Client: The target is a toxin from Rhodobacterales, with this sequence: MPEIKFTNAARRDLKSIFTYSTRKWGQQQAKRYADQLFVHVEKIASDAVFSKNIPSTPRDLRQSSVGRHLIIFEQTDGQILIVRVLHEAMDITRHIGQSD

The starting design is an 81-residue minibinder: EPEKFKGLSPEERRNARALNYEKADIFLDVFGEESKASPEAKRRLREKLHRFREAVARKESPARVDRLLAELKEYFDRISQ

Predicted starting complex, target first:
């Protein structure tokens, strides 16, 4: 089972999501949504959820949908690195992508 | 070992602990900022969160990291009344 790690960008994304969720739904519902996101990350590491490649990136990045977000990650031997957590409406390539 | 880790393989337990730390970090950071607690109480929460973060980054023993997290959560509970 690969080790799970988060980039600083992914941590910032998660902080923004939880801040928004707390303000919109209150702490209890925001915690439930955060729990859902982190359970999904565990399932990514155990290969228990659908994911697909993100085409035309300089890295072998993958995406997996949960709730209203996309978890963007890189898988290497022994590691799952969570790179970003983007809202489903965002253009993935603009936020991680080829314009860098 | 906490009851939620019972029956997990060593690798599953490692990941469950890592995810628990990340979730707690984000939750406490955000809730501390959104709380109506005094600026001084929020400053102390951030100091405790920083110590927890350093312990995780330095890969200190799980027992010490769990203790720092428990102290952080207890303080958070007191100021979030």
């Amino acid at each position: 089972m690969p080790e799970i790690k988060f980039t600083n960008a992914a941590r910032r994304d998660l902080k923004s999501i939880f801040t928004y969720s707390t303000r919109k739904w209150g702490q209890q519902q925001a915690k439930r949504y955060a729990d859902q996101l982190f359970v999904h990350v565990e399932k990514i590491a155990s290969d228990a959820v659908f994911s697909k490649n993100i085409p035309s990136t300089p890295r072998d990045l993958r995406q997996s949908s949960v709730g209203r977000h996309l978890i963007i990650f890189e898988q290497t031997d022994g590691q799952i690195l969570i790179v970003r957590v983007l809202h489903e409406a965002m253009d993935i390539t603009r936020h991680i992508g080829q314009s860098d | 070992e906490p009851e939620k880790f019972k029956g997990l393989s060593p690798e599953e337990r490692r990941n469950a602990r890592a995810l628990n730390y990340e979730k707690a970090d984000i939750f406490l950071d955000v809730f501390g900022e959104e709380s109506k607690a005094s600026p001084e109480a929020k400053r102390r929460l951030r100091e405790k969160l920083h110590r927890f973060r350093e312990a995780v980054a330095r890969k200190e023993s799980p027992a010490r990291v769990d203790r720092l997290l428990a102290e952080l959560k207890e303080y958070f509970d007191r100021i979030s009344q």

Where do they meet?

Consultant: Every structure and outcome here is computed, not measured. The binder lays its first helix across the target. At one end, binder Glu11, Glu12, Arg14 and Asn15 meet the target's N-terminal residues. Binder Leu19 sits against target Ile4, Phe6, Phe38, Val41 and Glu42, a largely hydrophobic patch formed by a strand and a helix. Farther along, binder Ile26, Phe27 and Val30 gather around target Phe18. Binder Glu22, Lys23, Asp29 and Glu34 form salt bridges with target Arg11, Asp35, Lys15 and Arg23, respectively.

Client: What does E11A/L19A/N20Q/K23R do?

Consultant: This variant ranks worse than the start, which remains the current lead. Binder Ala19 reaches only target Glu42, giving up the leucine's hydrophobic contacts. Binder Ala11 still touches target Met1, binder Arg23 keeps the bridge to target Asp35, and position 20 has no steady partner either way. The uncovered patch is the likeliest cause, though the mutations are not separated.

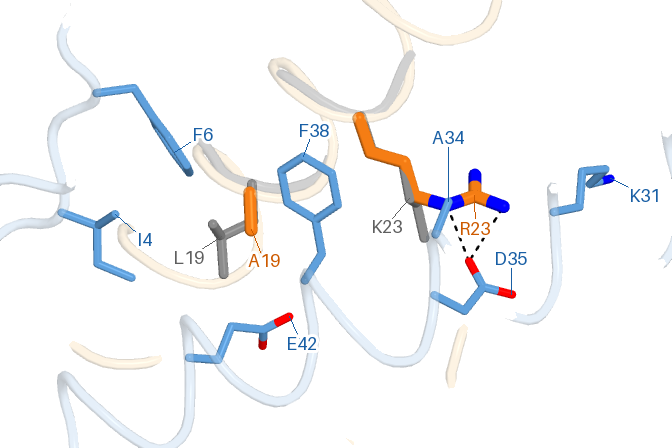
L19A and K23R near target Ile4, Phe6, Asp35, Phe38 and Glu42, with old side chains gray, new ones orange and target residues blue. The close-ups each come from a single predicted structure, whose polar contacts are dashed; the text goes by what most predictions agree on, which may be fewer bonds.

Client: And F76Y?

Consultant: It is predicted to bind better and becomes the current lead. The mutation adds a hydroxyl in the binder's third helix, but either ring only grazes target Gln27, so direct contacts do not explain the gain. The effect may be indirect: binder Ile26 now also meets target Arg11 and Lys15, and binder Phe27 reaches target Ala30.

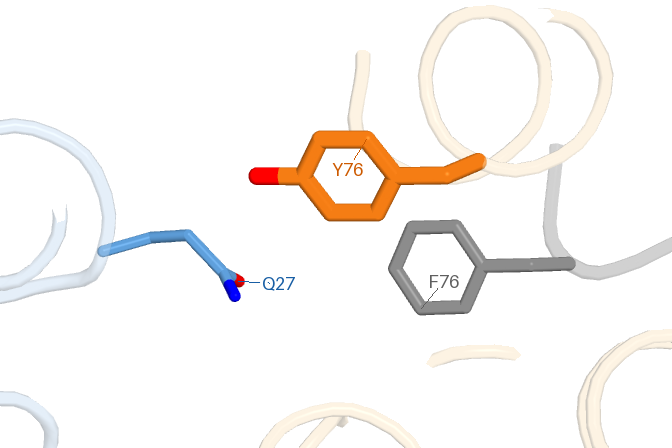
F76Y beside target Gln27.

Client: With Tyr76 in place, how does I26L fare?

Consultant: It ranks about the same, so Ile26 stays. The leucine keeps target Leu14, Lys15 and Phe18 while trading target Arg11 for Phe38. This mostly nonpolar surface appears to accept either shape of an equally sized side chain.

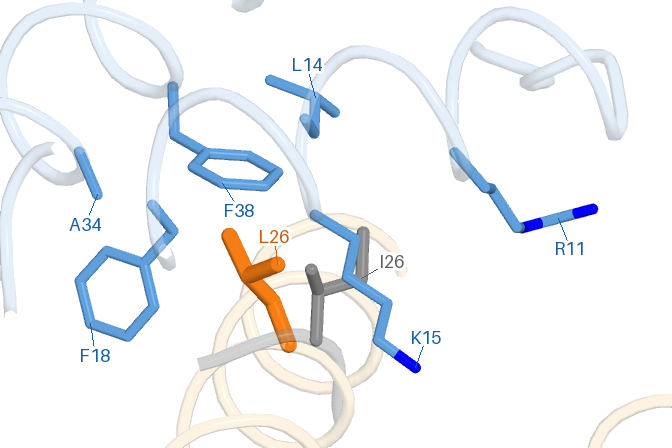
I26L among target Arg11, Leu14, Lys15, Phe18 and Phe38.

Client: What about F27T?

Consultant: Predicted binding is essentially unchanged, and Phe27 is kept. The ring lies against target Phe18, Ala30 and Lys31, whereas the small threonine holds only Phe18. Binder Phe31 takes over the vacated contacts and binder Tyr76 gains a hydrogen bond to target Gln27, which may compensate.

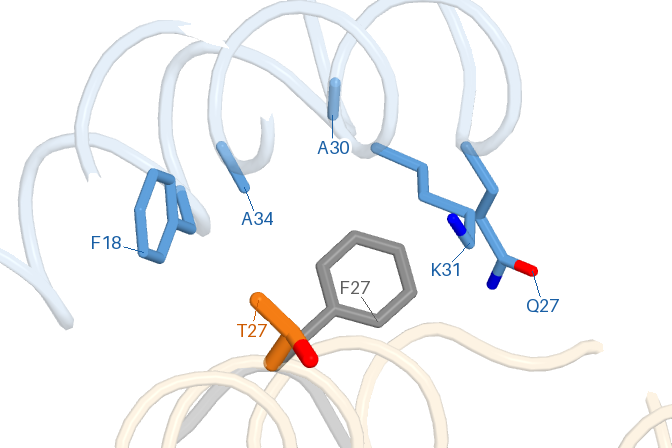
F27T with target Phe18, Gln27, Ala30 and Lys31.

Client: How does L19V/I26F/F31L/Y76K compare?

Consultant: It ranks worse than the current lead. The shorter binder Val19 loses target Phe6 and Val41, and binder Lys76 has no steady partner. Binder Phe26 gives up target Arg11 but reaches Ala34 and Phe38, while binder Leu31 adds target Phe18 and Lys31. Those additions may fail to offset the changes at 19 and 76, but no single mutation can be blamed.

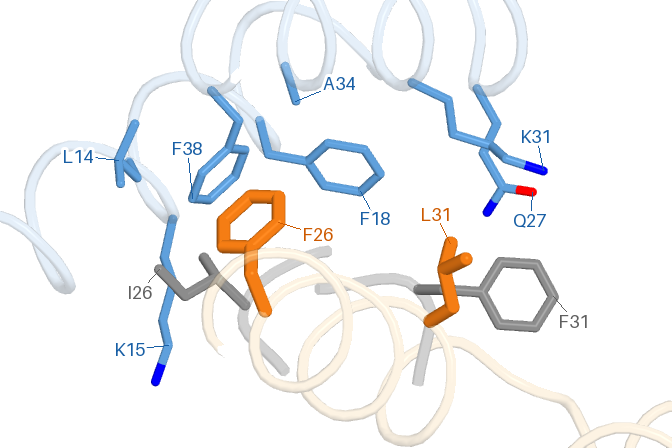
I26F and F31L with target Leu14, Phe18, Gln27, Lys31 and Phe38.

Client: What happens with E12S/A16G/L19I/F27M?

Consultant: The variant comes out about level and is not carried forward. Binder Ile19 retains only target Ile4 and Phe6, while binder Met27 shifts from target Phe18 and Ala30 toward Ala34 and Phe38. Binder Ser12 adds a hydrogen bond to the backbone of target Met1, and position 16 makes only glancing contact before and after. Gains and losses may cancel.

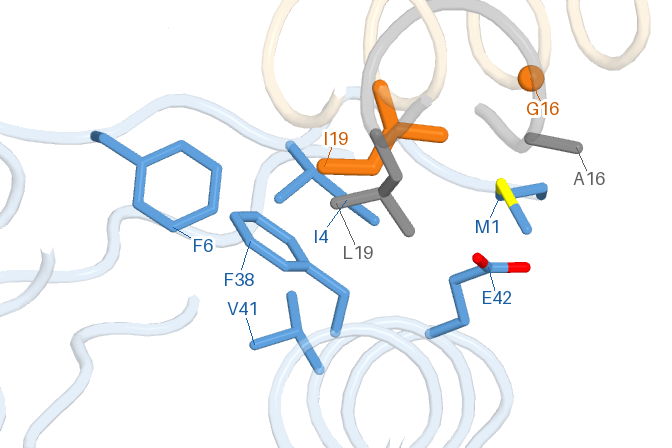
L19I and A16G near target Met1, Ile4, Phe6, Phe38 and Glu42.

Client: And E12A/L19E/E33V/Y76R?

Consultant: It is predicted to bind far worse, and the binder sits differently on the target. Binder Glu19 merely brushes target Phe6, binder Ala12 loses target Met1, and binder Val33 loses a salt bridge to target Lys15. Binder Arg76 does pair with target Asp35. Burying a carboxylate is costly, so Glu19 plausibly disrupts the hydrophobic patch, though the altered pose and accompanying mutations leave that uncertain.

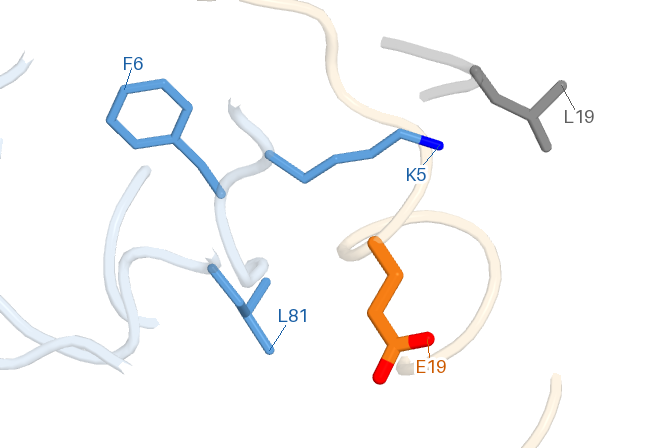
L19E, with the old binder laid onto the new pose, near target Lys5, Phe6 and Leu81.

Client: What does E33R do alone?

Consultant: The ranking hardly moves, and the current lead stands. Reversing the charge removes the bridge to target Lys15, and the arginine only skims target Thr19. That bridge seems dispensable, as surface ion pairs often are when water competes for both charges.

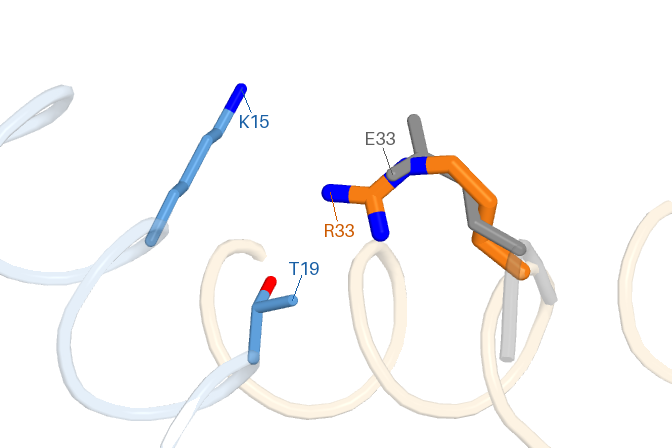
E33R beside target Lys15 and Thr19.

Client: How about E11W?

Consultant: This one ranks worse. In the current lead, binder Glu11 rests against target Met1 and hydrogen-bonds to its backbone, whereas tryptophan scarcely reaches it. The large ring may be awkward at this edge, with little to bury it. The lost contacts need not be the cause.

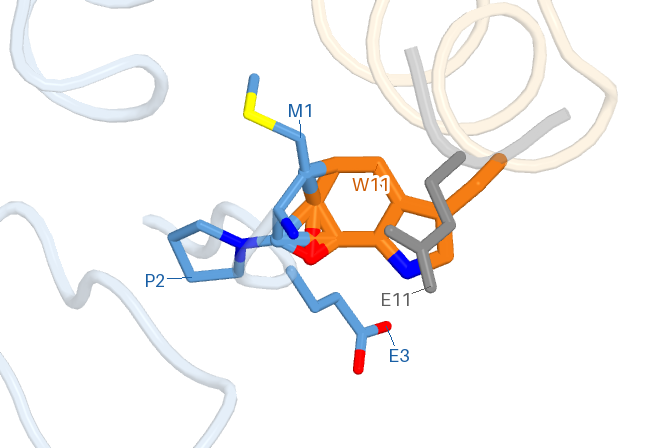
E11W near target Met1, Pro2 and Glu3.

Client: And E22D?

Consultant: It is predicted to bind about as well, so Glu22 remains. Aspartate is one methylene shorter and loses target Phe38, but still touches target Phe6 and pairs with target Arg11. The shorter acid apparently reaches far enough.

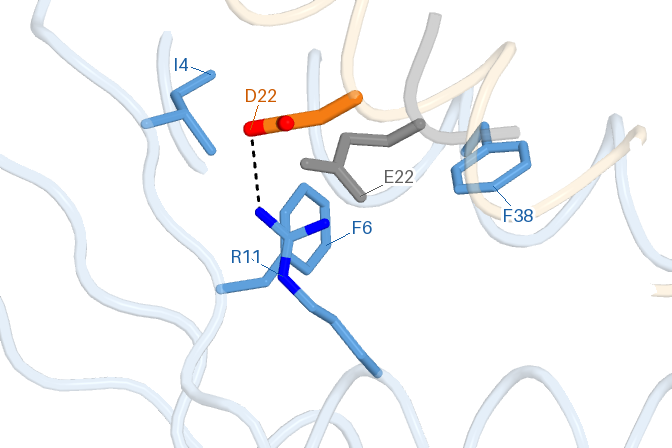
E22D with target Phe6, Arg11 and Phe38.

Client: Where does E11R/D25N/E34V/Y76E land?

Consultant: It ranks worse than the current lead. Binder Val34 touches target Thr22 and Arg23 but cannot make the glutamate's salt bridge to the latter. Binder Glu76 hydrogen-bonds to target Gln27, binder Arg11 keeps the bond to the backbone of target Met1, and position 25 still lacks a steady contact. Losing the bridge or the Tyr76 ring could be responsible.

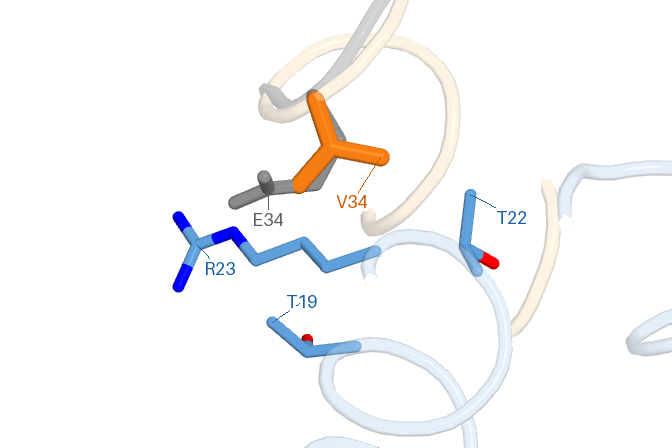
E34V beside target Thr19, Thr22 and Arg23.

Client: What about L19I by itself?

Consultant: It is predicted to bind worse. Isoleucine meets the same target residues as leucine, so the partners alone do not explain it. Branching next to the backbone may alter how the helix settles: binder Ile26 leaves target Arg11 and Lys15 for Phe38. The earlier level variant containing L19I suggests that other mutations can mask this cost.

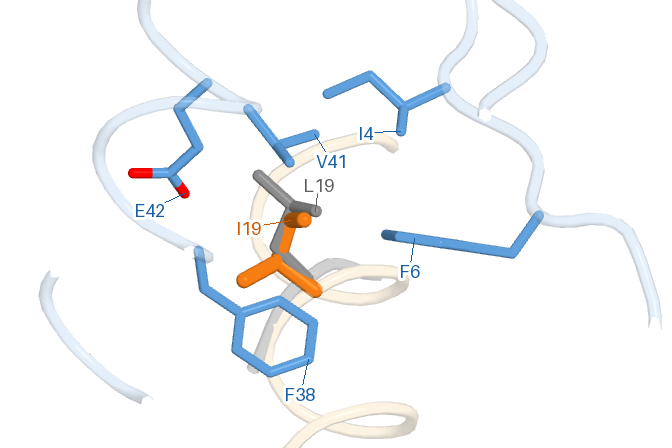
L19I against target Ile4, Phe6, Phe38, Val41 and Glu42.

Client: How does E11R/L19F/N20E/E33R fare?

Consultant: It ranks better and becomes the current lead, with all four mutations joining Tyr76. Binder Phe19 covers target Ile4, Phe6, Phe38, Val41 and Glu42, as leucine does, but offers a broader, aromatic surface to the target's rings. Binder Arg11, Glu20 and Arg33 make no steady contact, so the old links from position 11 to target Met1 and from 33 to target Lys15 disappear. Binder Glu12 and Asn15 now hydrogen-bond to the backbone of target Met1. Fuller packing by Phe19 is a reasonable inference, but its contribution is not isolated.

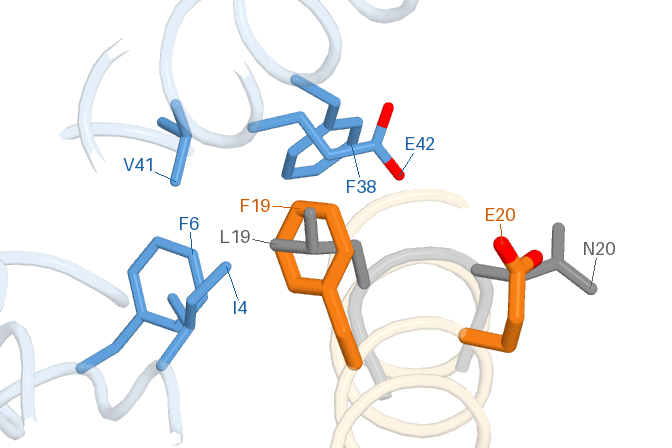
L19F and N20E with target Ile4, Phe6, Phe38, Val41 and Glu42.

Client: From there, what does R11H/F19V/E22I/F31Y do?

Consultant: That variant ranks far worse. Binder Val19 loses target Ile4, Phe6 and Val41, and binder Ile22, although it touches target Phe6 and Phe38, cannot form the bridge to target Arg11. Binder His11 and Tyr31 only graze target Met1 and Gln27, respectively. Thinner hydrophobic packing together with the loss of a neighbouring ion pair probably accounts for much of the drop.

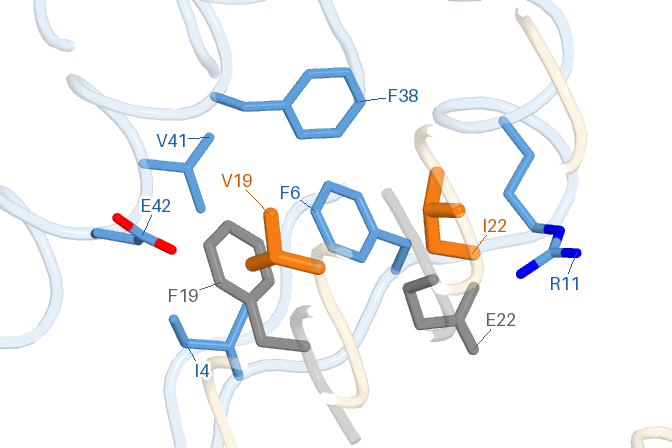
F19V and E22I near target Ile4, Phe6, Arg11, Phe38 and Val41.

Client: And R11Q on the binder?

Consultant: Predicted binding stays about the same, and binder Arg11 is retained. Neither side chain holds a steady contact with the target, so removing the charge seems to matter little.

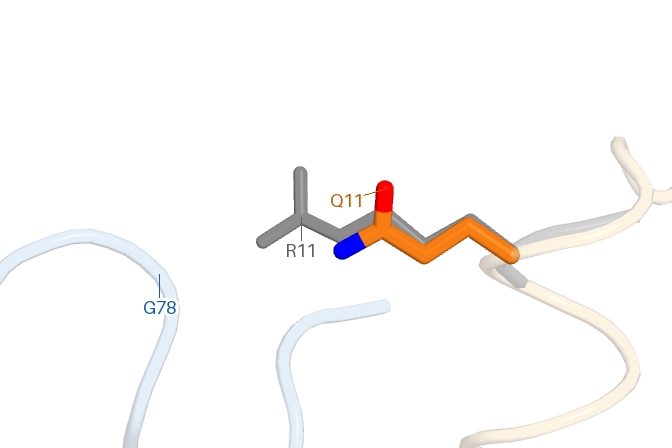
R11Q with target Gly78.

Client: What does E22D do now that the binder carries Phe19?

Consultant: Again it ranks about level, and Glu22 stays. Both acids touch target Phe6 and bridge to target Arg11, which suggests that the exact length is unimportant in either background.

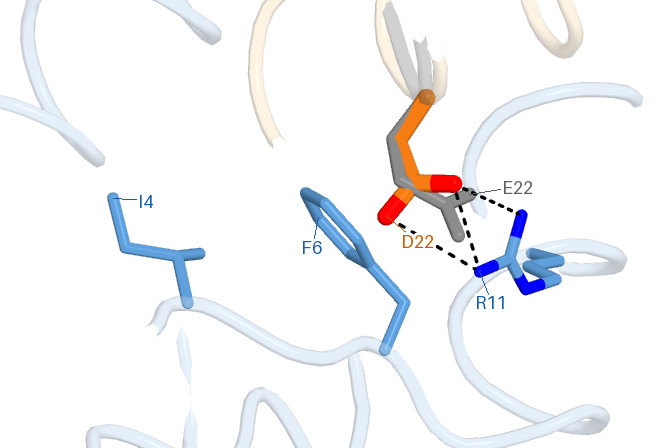
E22D beside target Ile4, Phe6 and Arg11.

Client: What about S80Y?

Consultant: It is predicted to bind worse. Position 80, at the end of the binder's third helix, keeps its backbone hydrogen bond with target Gln27, and the new ring lies against target Gln27 and Gln28. However, binder Ser35 loses its own hydrogen bond to that Gln27. The ring may disturb a polar arrangement worth more than the added packing.

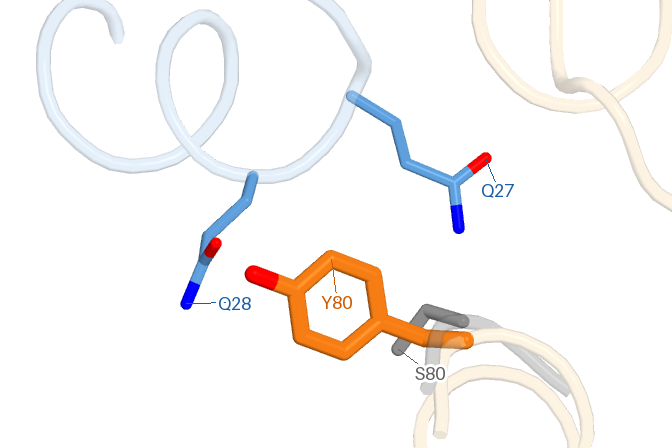
S80Y next to target Gln27 and Gln28.

Client: How does R11K on the binder compare?

Consultant: There is no real change in rank, so the current lead stands. Lysine preserves the positive charge and, like arginine, finds no lasting partner on the target.

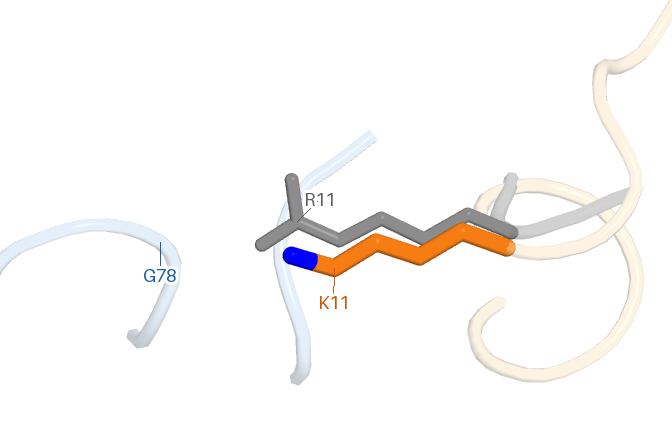
R11K with target Gly78.

Client: And F19I/E22D/V30D/E34G?

Consultant: This variant is predicted to bind far worse. Binder Ile19 holds only target Ile4 and Glu42. Binder Asp30 hydrogen-bonds to target Thr19 but loses the valine's contact with target Phe18, and binder Gly34 gives up the bridge to target Arg23. Glycine also tends to destabilize helices. Binder Asp22 keeps its contacts and is neutral alone, so the other three mutations are the likelier causes.

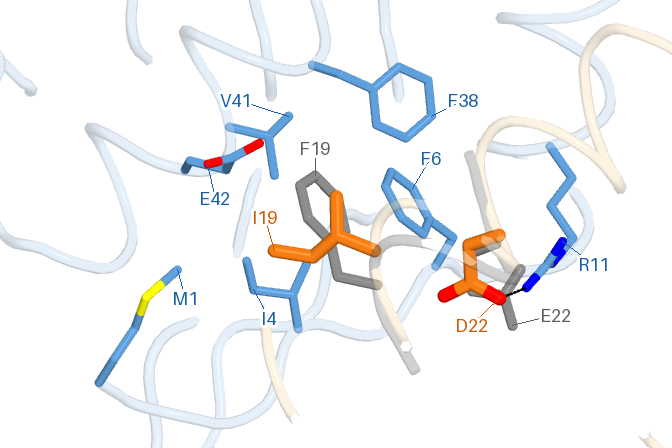
F19I and E22D among target Ile4, Phe6, Arg11, Phe38 and Glu42.

Client: Which design is best overall?

Consultant: The one carrying E11R/L19F/N20E/E33R/F76Y, which ranks far better than the start and has a confidently predicted interface. Its sequence is: EPEKFKGLSPRERRNARAFEYEKADIFLDVFGRESKASPEAKRRLREKLHRFREAVARKESPARVDRLLAELKEYYDRISQ

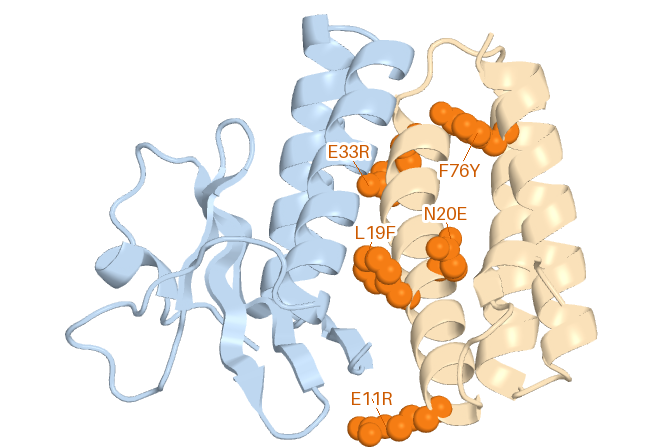
The whole final complex, with the target pale blue, the binder pale orange and the side chains that differ from the start as orange spheres.

Client: What does this target want from a binder?

Consultant: The predictions favor a helix with a hydrophobic face bordered by charges. Binder position 19 suits a large nonpolar side chain against target Ile4, Phe6, Phe38 and Val41. The best design has phenylalanine there, and leucine ranks above isoleucine. Every variant with alanine, valine or glutamate there ranks worse, though always alongside other mutations.

Binder Ile26, Phe27 and Val30 continue that face around target Phe18, with leucine tolerated at 26 and threonine at 27. Acids at binder 22, 29 and 34 pair with target Arg11, Lys15 and Arg23. Either acid serves at 22, while 29 is never varied. In the third helix, the predictions prefer tyrosine to phenylalanine at 76, where it finally rests against target Lys31.

Binder position 33 accepts either charge, and position 11 accepts arginine, glutamine or lysine. The predictions disfavor tryptophan at 11 and tyrosine at 80. On the less direct evidence of combined mutations, they also favor keeping the acids at 22 and 34, and keeping charge away from 19 and 30.